# Fitting a minibinder to the surface of MraZ

The binder covers a mixed surface on MraZ, the division/cell wall cluster transcriptional repressor from Brachymonas. A target helix and its neighboring loops present methionine, proline and aromatic side chains, with charged residues at the edges and the C-terminal tail alongside.

The target sequence: MLLEGASTIAVDAKGRIAIPARYRDDLEQVCEGKLHITRHFREDCLLLFPENEWVTFRTMVAAWPNSAAWQKRRILGNAMPVELDTASRILLSPDLREEVQMGREAKIIGNGSHFEIWDLALFKAKDAASMQQPDPEFLDNLSF

The starting design, a three-helix minibinder of 74 residues: SRAFEEAARFYLRRFERILAEYGEYLNEEEKRFLYRWYNEFRRTGTRRALRTFQYAVDFMIYLIEEAMKARARQ

Predicted complex (target, then binder):
Amino acid sequence: MLLEGASTIAVDAKGRIAIPARYRDDLEQVCEGKLHITRHFREDCLLLFPENEWVTFRTMVAAWPNSAAWQKRRILGNAMPVELDTASRILLSPDLREEVQMGREAKIIGNGSHFEIWDLALFKAKDAASMQQPDPEFLDNLSF
Amino acid sequence: SRAFEEAARFYLRRFERILAEYGEYLNEEEKRFLYRWYNEFRRTGTRRALRTFQYAVDFMIYLIEEAMKARARQ
Repeated sequence: MLLEGASTIAVDAKGRIAIPARYRDDLEQVCEGKLHITRHFREDCLLLFPENEWVTFRTMVAAWPNSAAWQKRRILGNAMPVELDTASRILLSPDLREEVQMGREAKIIGNGSHFEIWDLALFKAKDAASMQQPDPEFLDNLSF
Repeated sequence: SRAFEEAARFYLRRFERILAEYGEYLNEEEKRFLYRWYNEFRRTGTRRALRTFQYAVDFMIYLIEEAMKARARQ
């Protein structure tokens, strides 16, 4: 399963978001609608993993070196299971919404093995800022 | 598959090049951690090992960026 594409979605009054319908069948087939959510170790966004992908990711994070102990805490300490309901929604806890300054609109982005979920305004600001900063030099080695 | 082979080649080259040019920004523990996932992928060639290795490469970039920022502040 390869998660790709982006959508703007609403965050309801209870803190639920609806996962776009185009992913529903794959998520039911691959992980029975069982997911894990956490925050990114650096960016103010959430990471939403199908449960099978979460197992792979957490194994690597658990082995992170001592120099990354705080980043490890951010990922493992904020991690919680979530499940799709019958309307393909998941609940974002108040703590997770605070961690990433989640408002009433979110941007959900497929990133291969997982989703990123951003507050829409923060995403737009990050996107605009990235266009004004050069990428690190070693990224210039992309081959064509 | 072709997509898998292309991703594998891309990430292997990216790891090797970044480490050769910017490895001085990493301590020995960090290098051992990163090489663990590089070597595991090279040994097995599985999609799961590639995925773990991809996460490790992204984290390596973060570590280098933070080390470069720390030196710039001194």

Each mutant is made from the best design so far and compared with it. All structures and effects described here come from computation, and none was measured in the lab.

## The target helix and its neighboring loops

What does F33L do in the binder's second helix? It brings a large predicted loss. F33 lies against target M60, A63, W64 and P65, and with leucine the binder cannot be placed reliably. The broad ring probably covers this patch in a way the smaller side chain cannot.

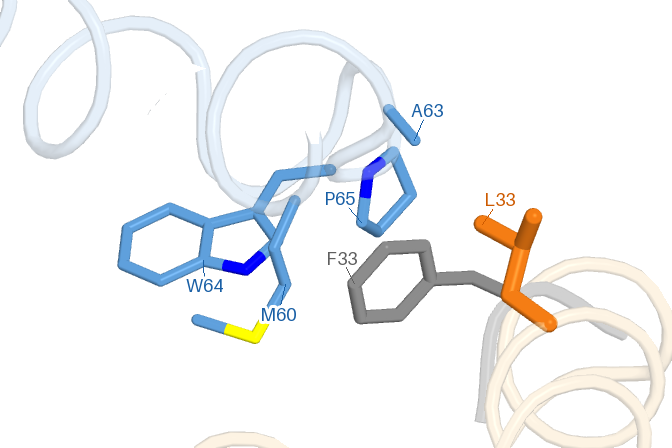
F33L beside target M60, A63, W64 and P65, with the old side chain gray, the new one orange and target residues blue. Throughout, dashed lines are the polar contacts of just the one model drawn; some don't hold up in repeat predictions, and the text doesn't count them.

How does Y55V fare in the third helix? Predicted binding is reduced. The tyrosine touches target F57 and M60 and hydrogen bonds to S113, while valine keeps only M60. It seems too short to reach the other partners, and it has no hydroxyl to offer.

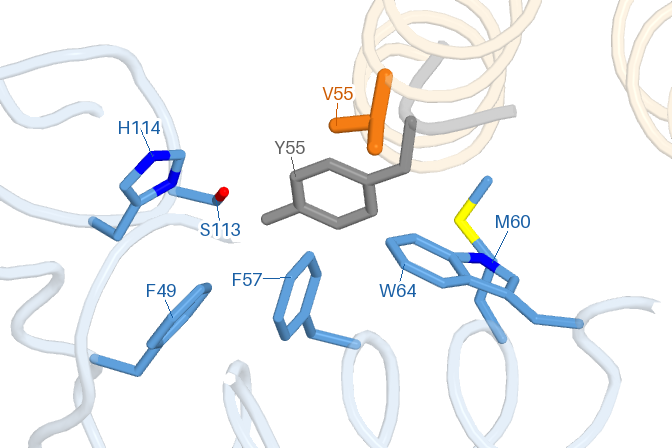
Y55V among target residues including F57, M60 and S113.

And F59E, one turn further along? This mutant is expected to be a much weaker binder. F59 sits among target F41, W64 and A68, and the glutamate version has no dependable bound structure. Burying a charge among these nonpolar groups is likely to be costly.

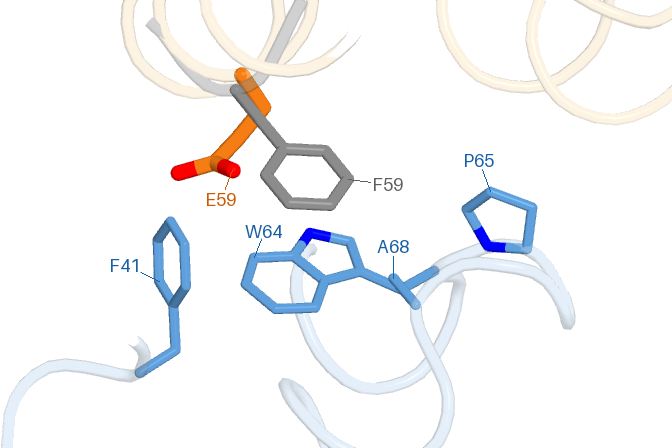
F59E with target F41, W64, P65 and A68.

What happens with E29I+I64T, in the second and third helices? The pair is predicted to be strongly deleterious. E29 rests on target P65 and N66 and hydrogen bonds to the N66 backbone, while binder I64 meets target F138. The mutant's placement is uncertain, and either the missing polar group or the reduced nonpolar surface could be responsible.

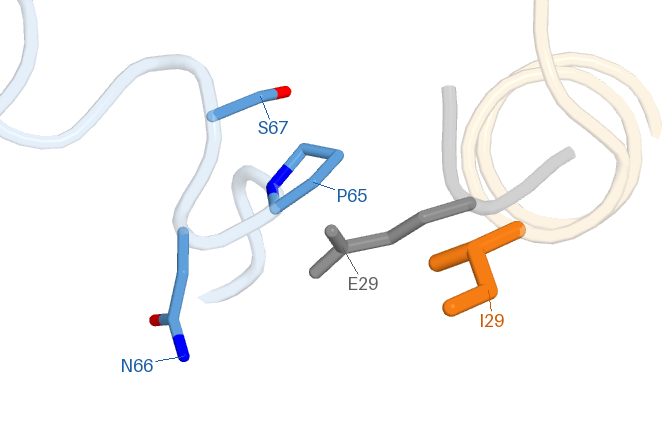
E29I next to target P65, N66 and S67.

## The C-terminal tail and the helix face

What comes of D58V in the third helix? Predicted binding is improved, and this becomes the best design so far. The aspartate has no stable partner, whereas valine meets target S143 and F144. Binder Y55 and F59 also gain contact with F144, and binder R14 hydrogen bonds to the backbone of target F138. Replacing a charge with a nonpolar group plausibly lets the tail settle against the binder.

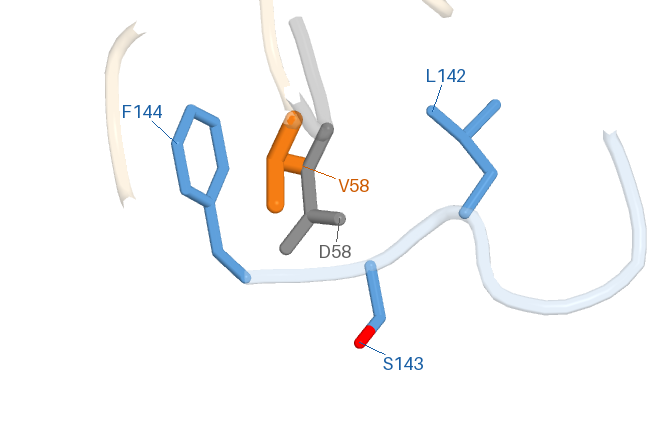
D58V beside target L142, S143 and F144.

How does K31R+I61Y compare? It gives a predicted gain, and both substitutions are carried forward. Position 31, in the second helix, makes no lasting target contact either way, and Y61 touches target L139 and L142 just as isoleucine does. Elsewhere, binder F10 reaches L142, and binder R17 takes over from R14 at the target F138 backbone while forming a salt bridge with D140. The tail may fit better, but neither substitution can be credited alone.

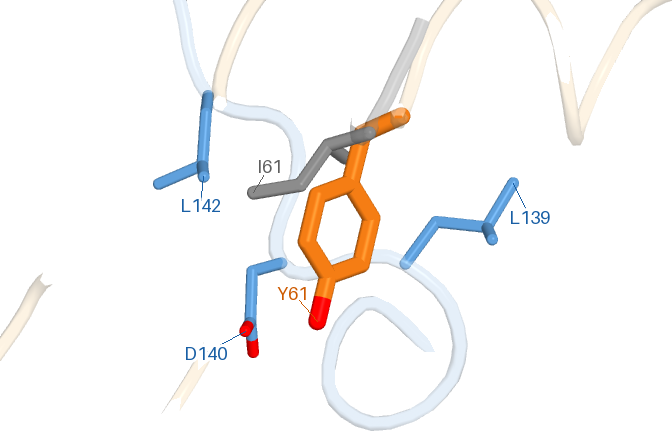
I61Y with target L139, D140 and L142.

What is the effect of W37F in the second helix? Predicted binding is essentially unchanged, so the substitution is not adopted here. Tryptophan covers target T59, M60 and A63, and phenylalanine retains M60 and A63. The smaller ring apparently supplies most of the packing that matters.

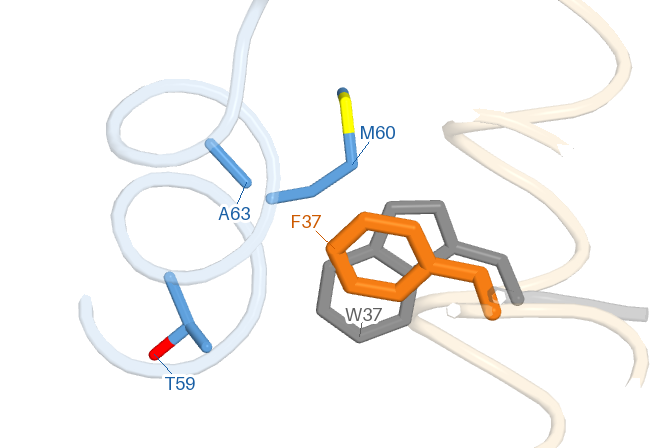
W37F against target T59, M60 and A63.

What about F10H in the first helix? The result is a predicted loss. Histidine gives up the contact with target L142, and the salt bridges from binder R14 and R17 to target D140 disappear too. A more polar ring is probably a poorer partner for leucine.

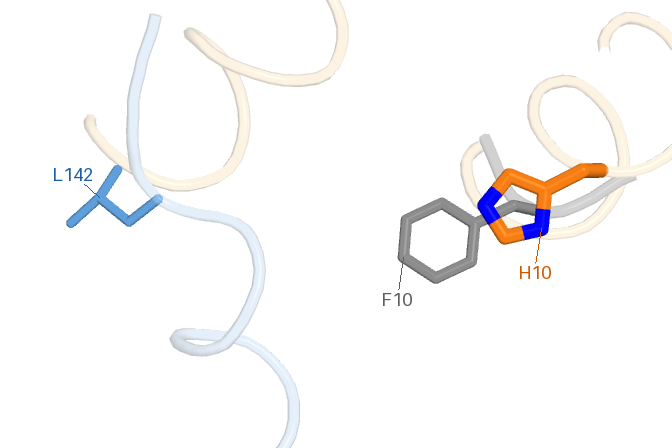
F10H near target L142.

Where does A20S+T52K leave the design? The pair is predicted to be neutral and is set aside. Position 20, in the first helix, has no regular target partner before or after. In the third helix, K52 keeps threonine's contacts with target T56 and M60 and adds T59, but binder R17 loses its links to the tail. These changes may offset each other.

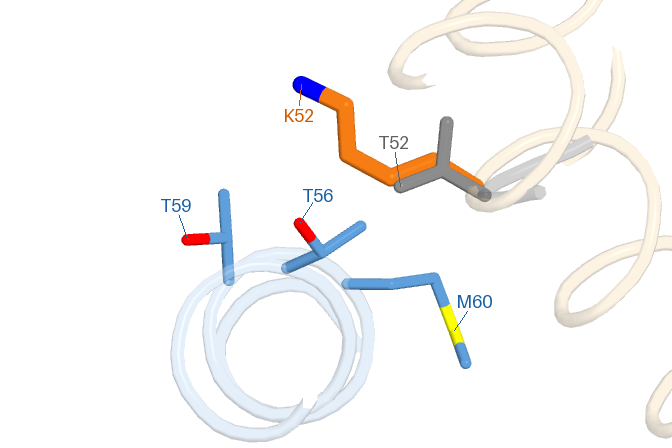
T52K alongside target T56, T59 and M60.

## Polar contacts and the rings beside them

How does the design respond to E65W, late in the third helix? Predicted binding is sharply reduced. E65 forms a salt bridge with target R42 and touches L139. Tryptophan touches target F138 and L139 but cannot pair with the arginine, and first-helix contacts with the tail fall away. The added nonpolar surface seems a poor trade for the charge pair.

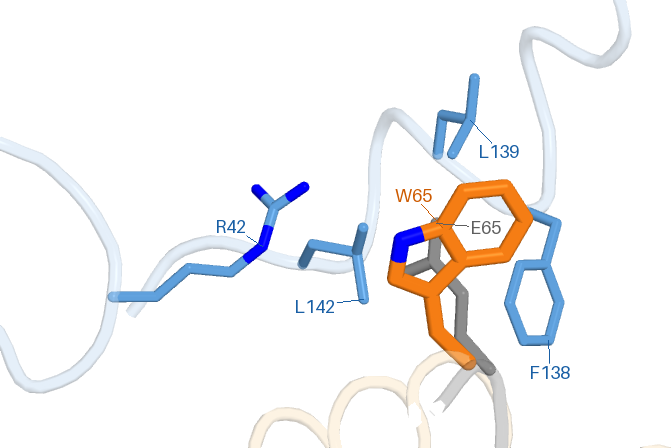
E65W with target R42, F138, L139 and L142.

What follows from E30A+M68E, in the second and third helices? There is a large predicted loss. E30 lies on target P65 and hydrogen bonds to S67, and binder M68 touches target F138. Neither replacement holds on to the target, and binder Y22 also stops packing against F138. Separate parts of the interface loosen together, so the cost cannot be apportioned.

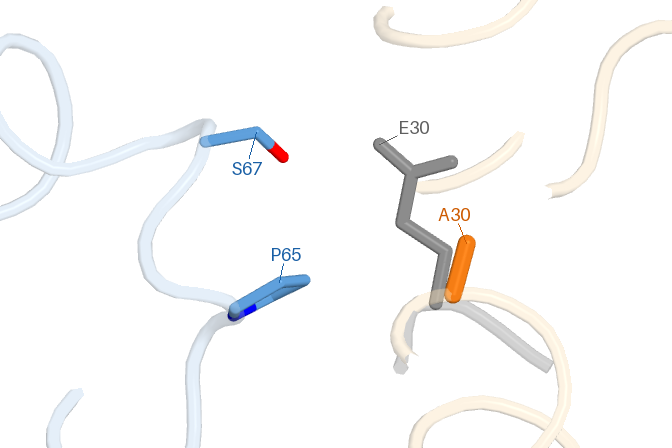
E30A beside target P65 and S67.

What does Y62M change in the third helix? The mutant is expected to be a weaker binder. Y62 contacts target F41, R42 and Q71, with a hydrogen bond to Q71. Methionine keeps F41 and R42, adding target H40 and a backbone hydrogen bond to R42, but loses Q71. The site appears to prefer a ring with a polar tip.

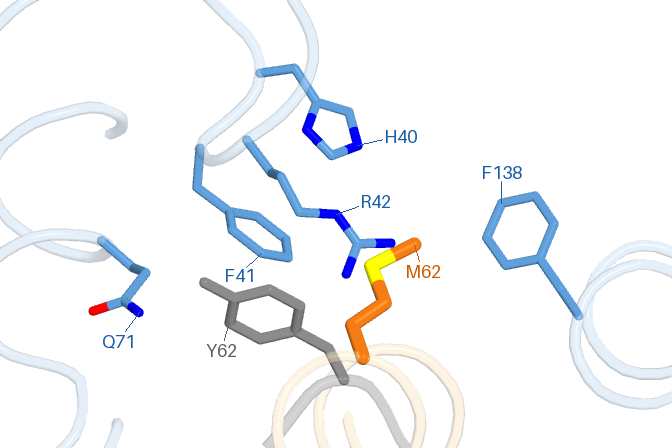
Y62M among target residues including H40, F41, R42 and Q71.

How does Y55N+L63Q, both in the third helix, turn out? It is predicted to be highly deleterious. Y55 now lies against target F144 as well as F57 and M60, still bonding to S113, while binder L63 only grazes target P65 and S67. No convincing complex emerges for the mutant. Given Y55V, the missing tyrosine is a likely cause, though L63Q may contribute.

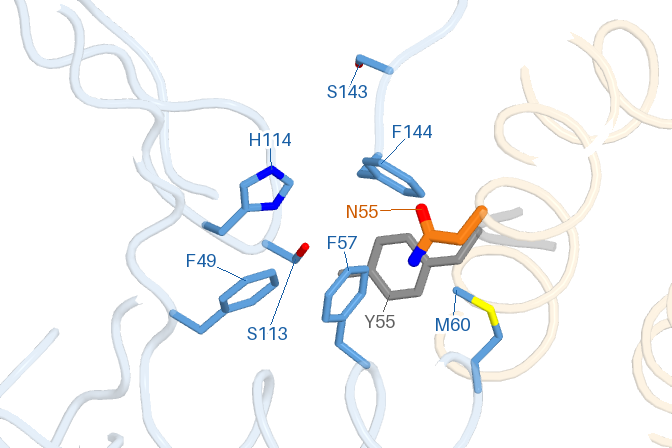
Y55N with target residues including F57, M60, S113 and F144.

And R17F+Y62Q, in the first and third helices? Predicted binding is greatly reduced. F17 touches target N141 in place of arginine's polar links to F138 and D140. Binder Q62 keeps only target F41, losing R42 and Q71. This agrees with a preference for tyrosine at position 62, although the substitutions are not separated.

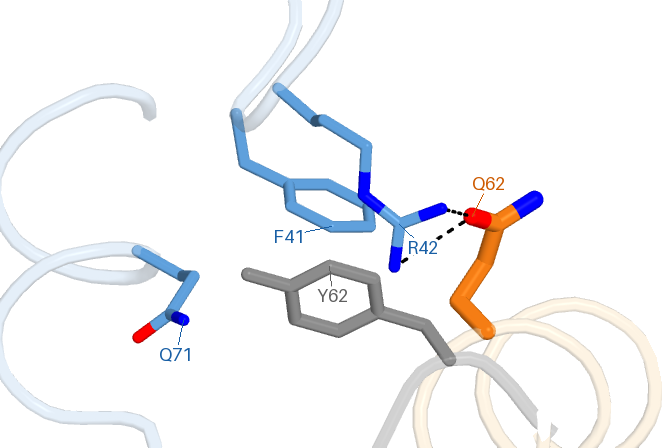
Y62Q next to target F41, R42 and Q71.

## Across the middle of the interface

What does Y22A+R51L+F59Y do? It produces a large predicted loss. Beforehand, first-helix Y22 touches target F138 and bonds to its backbone, third-helix R51 forms a salt bridge with target E53, and binder F59 nestles among target F41, W64, A68, Q71 and F144. The mutant has no trustworthy placement, so contacts cannot show whether the deleted polar groups or the added hydroxyl matter more.

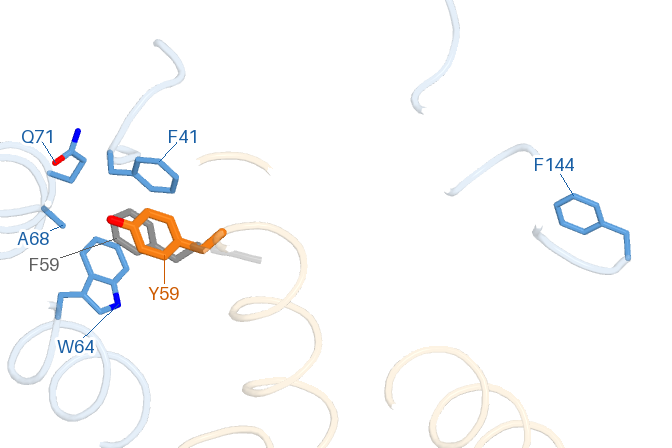
F59Y surrounded by target F41, W64, A68, Q71 and F144.

How does W37F+T52K+M60A fare? It is expected to be a stronger binder and becomes the best design so far. F37 rests on target M60 and A63, dropping T59, while K52 keeps target T56 and trades M60 for T59. Binder R51 gains a hydrogen bond to target S113. The binder's own position 60, in the third helix, has no persistent target contact as methionine or alanine. Since W37F and T52K appear earlier in neutral mutants, M60A or the combination may matter, but the contacts do not settle it.

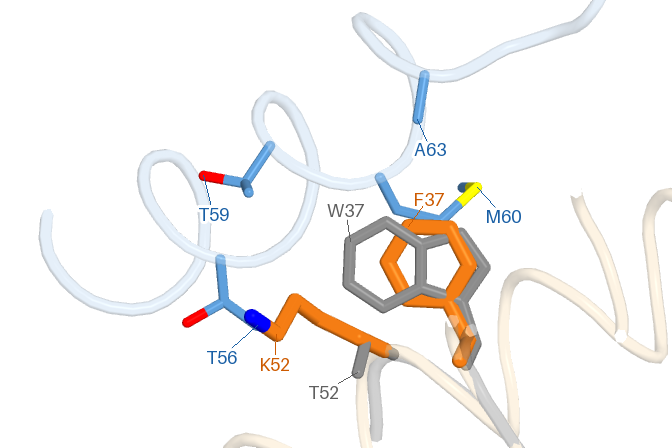
W37F and T52K facing target T56, T59, M60 and A63.

What happens with Y22I+Y55W+F59V? Predicted binding is reduced. Position 22 loses only a glancing contact with target F138. W55 reaches target F41, L47 and H114 but gives up F144 and the S113 hydrogen bond, and V59 retains only target W64. The larger ring may partly fill space left by the smaller valine, without making up for everything lost.

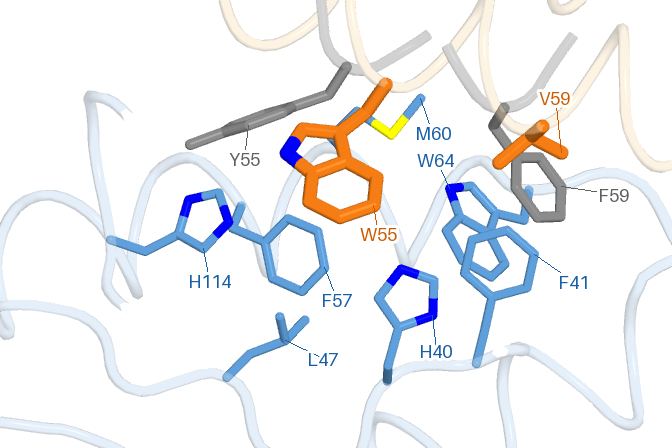
Y55W and F59V with target residues including F41, L47, F57, M60, W64 and H114.

What is the outcome of E29W+F59L? This mutant is expected to be a far weaker binder. W29 loses glutamate's hold on target P65 and N66, and L59 keeps target W64 and A68 but not F41 or Q71. Binder K69 also comes close to the like-charged target R42. Lost contacts and repulsion could both contribute.

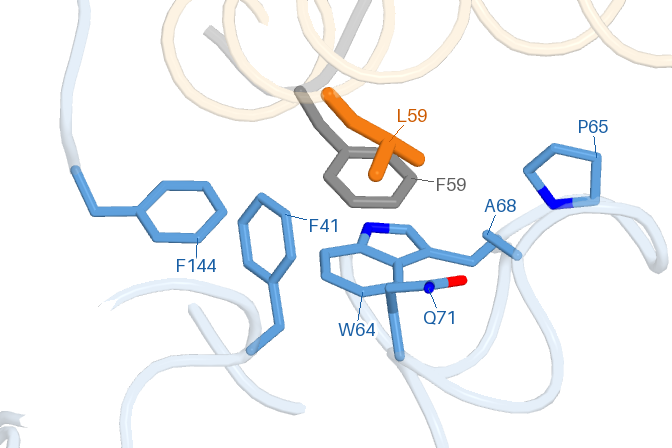
F59L among target residues including F41, W64, A68 and Q71.

## The whole binding surface

The best design overall carries K31R+W37F+T52K+D58V+M60A+I61Y. Its predicted binding is greatly improved over the start, and its interface is modelled with confidence.

Its sequence: SRAFEEAARFYLRRFERILAEYGEYLNEEERRFLYRFYNEFRRTGTRRALRKFQYAVVFAYYLIEEAMKARARQ

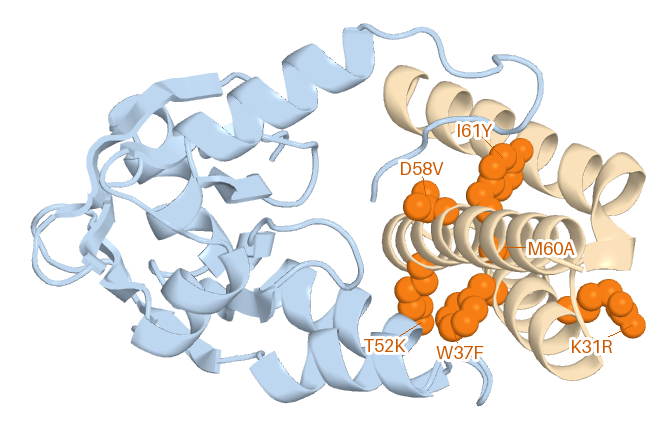
The final complex, with the target pale blue, the binder pale orange and side chains that differ from the start as orange spheres.

The predictions favor an aromatic center on the binder: F33 over target M60, A63, W64 and P65, and F59 among target F41, W64 and A68. Tyrosine suits binder positions 55 and 62, where it combines packing with hydrogen bonds to target S113 and Q71, respectively. Position 37 accepts either tryptophan or phenylalanine.

Along the target's tail, the predictions favor nonpolar partners, with valine over aspartate at binder position 58 and phenylalanine over histidine at 10. Binder Y61 and M68 also line the tail, though neither is tested alone. Around the rim, matched polar groups are favored, most clearly binder E65 opposite target R42. Support for binder E29 and E30 at the target's P65–S67 loop, and for binder R51 opposite target E53, comes only from combined substitutions.

The changes to avoid, by these predictions, are shrinking the rings at binder positions 33, 55, 59 and 62, placing a negative charge at 58 or 59, and exchanging a paired polar residue at the rim for hydrophobic bulk.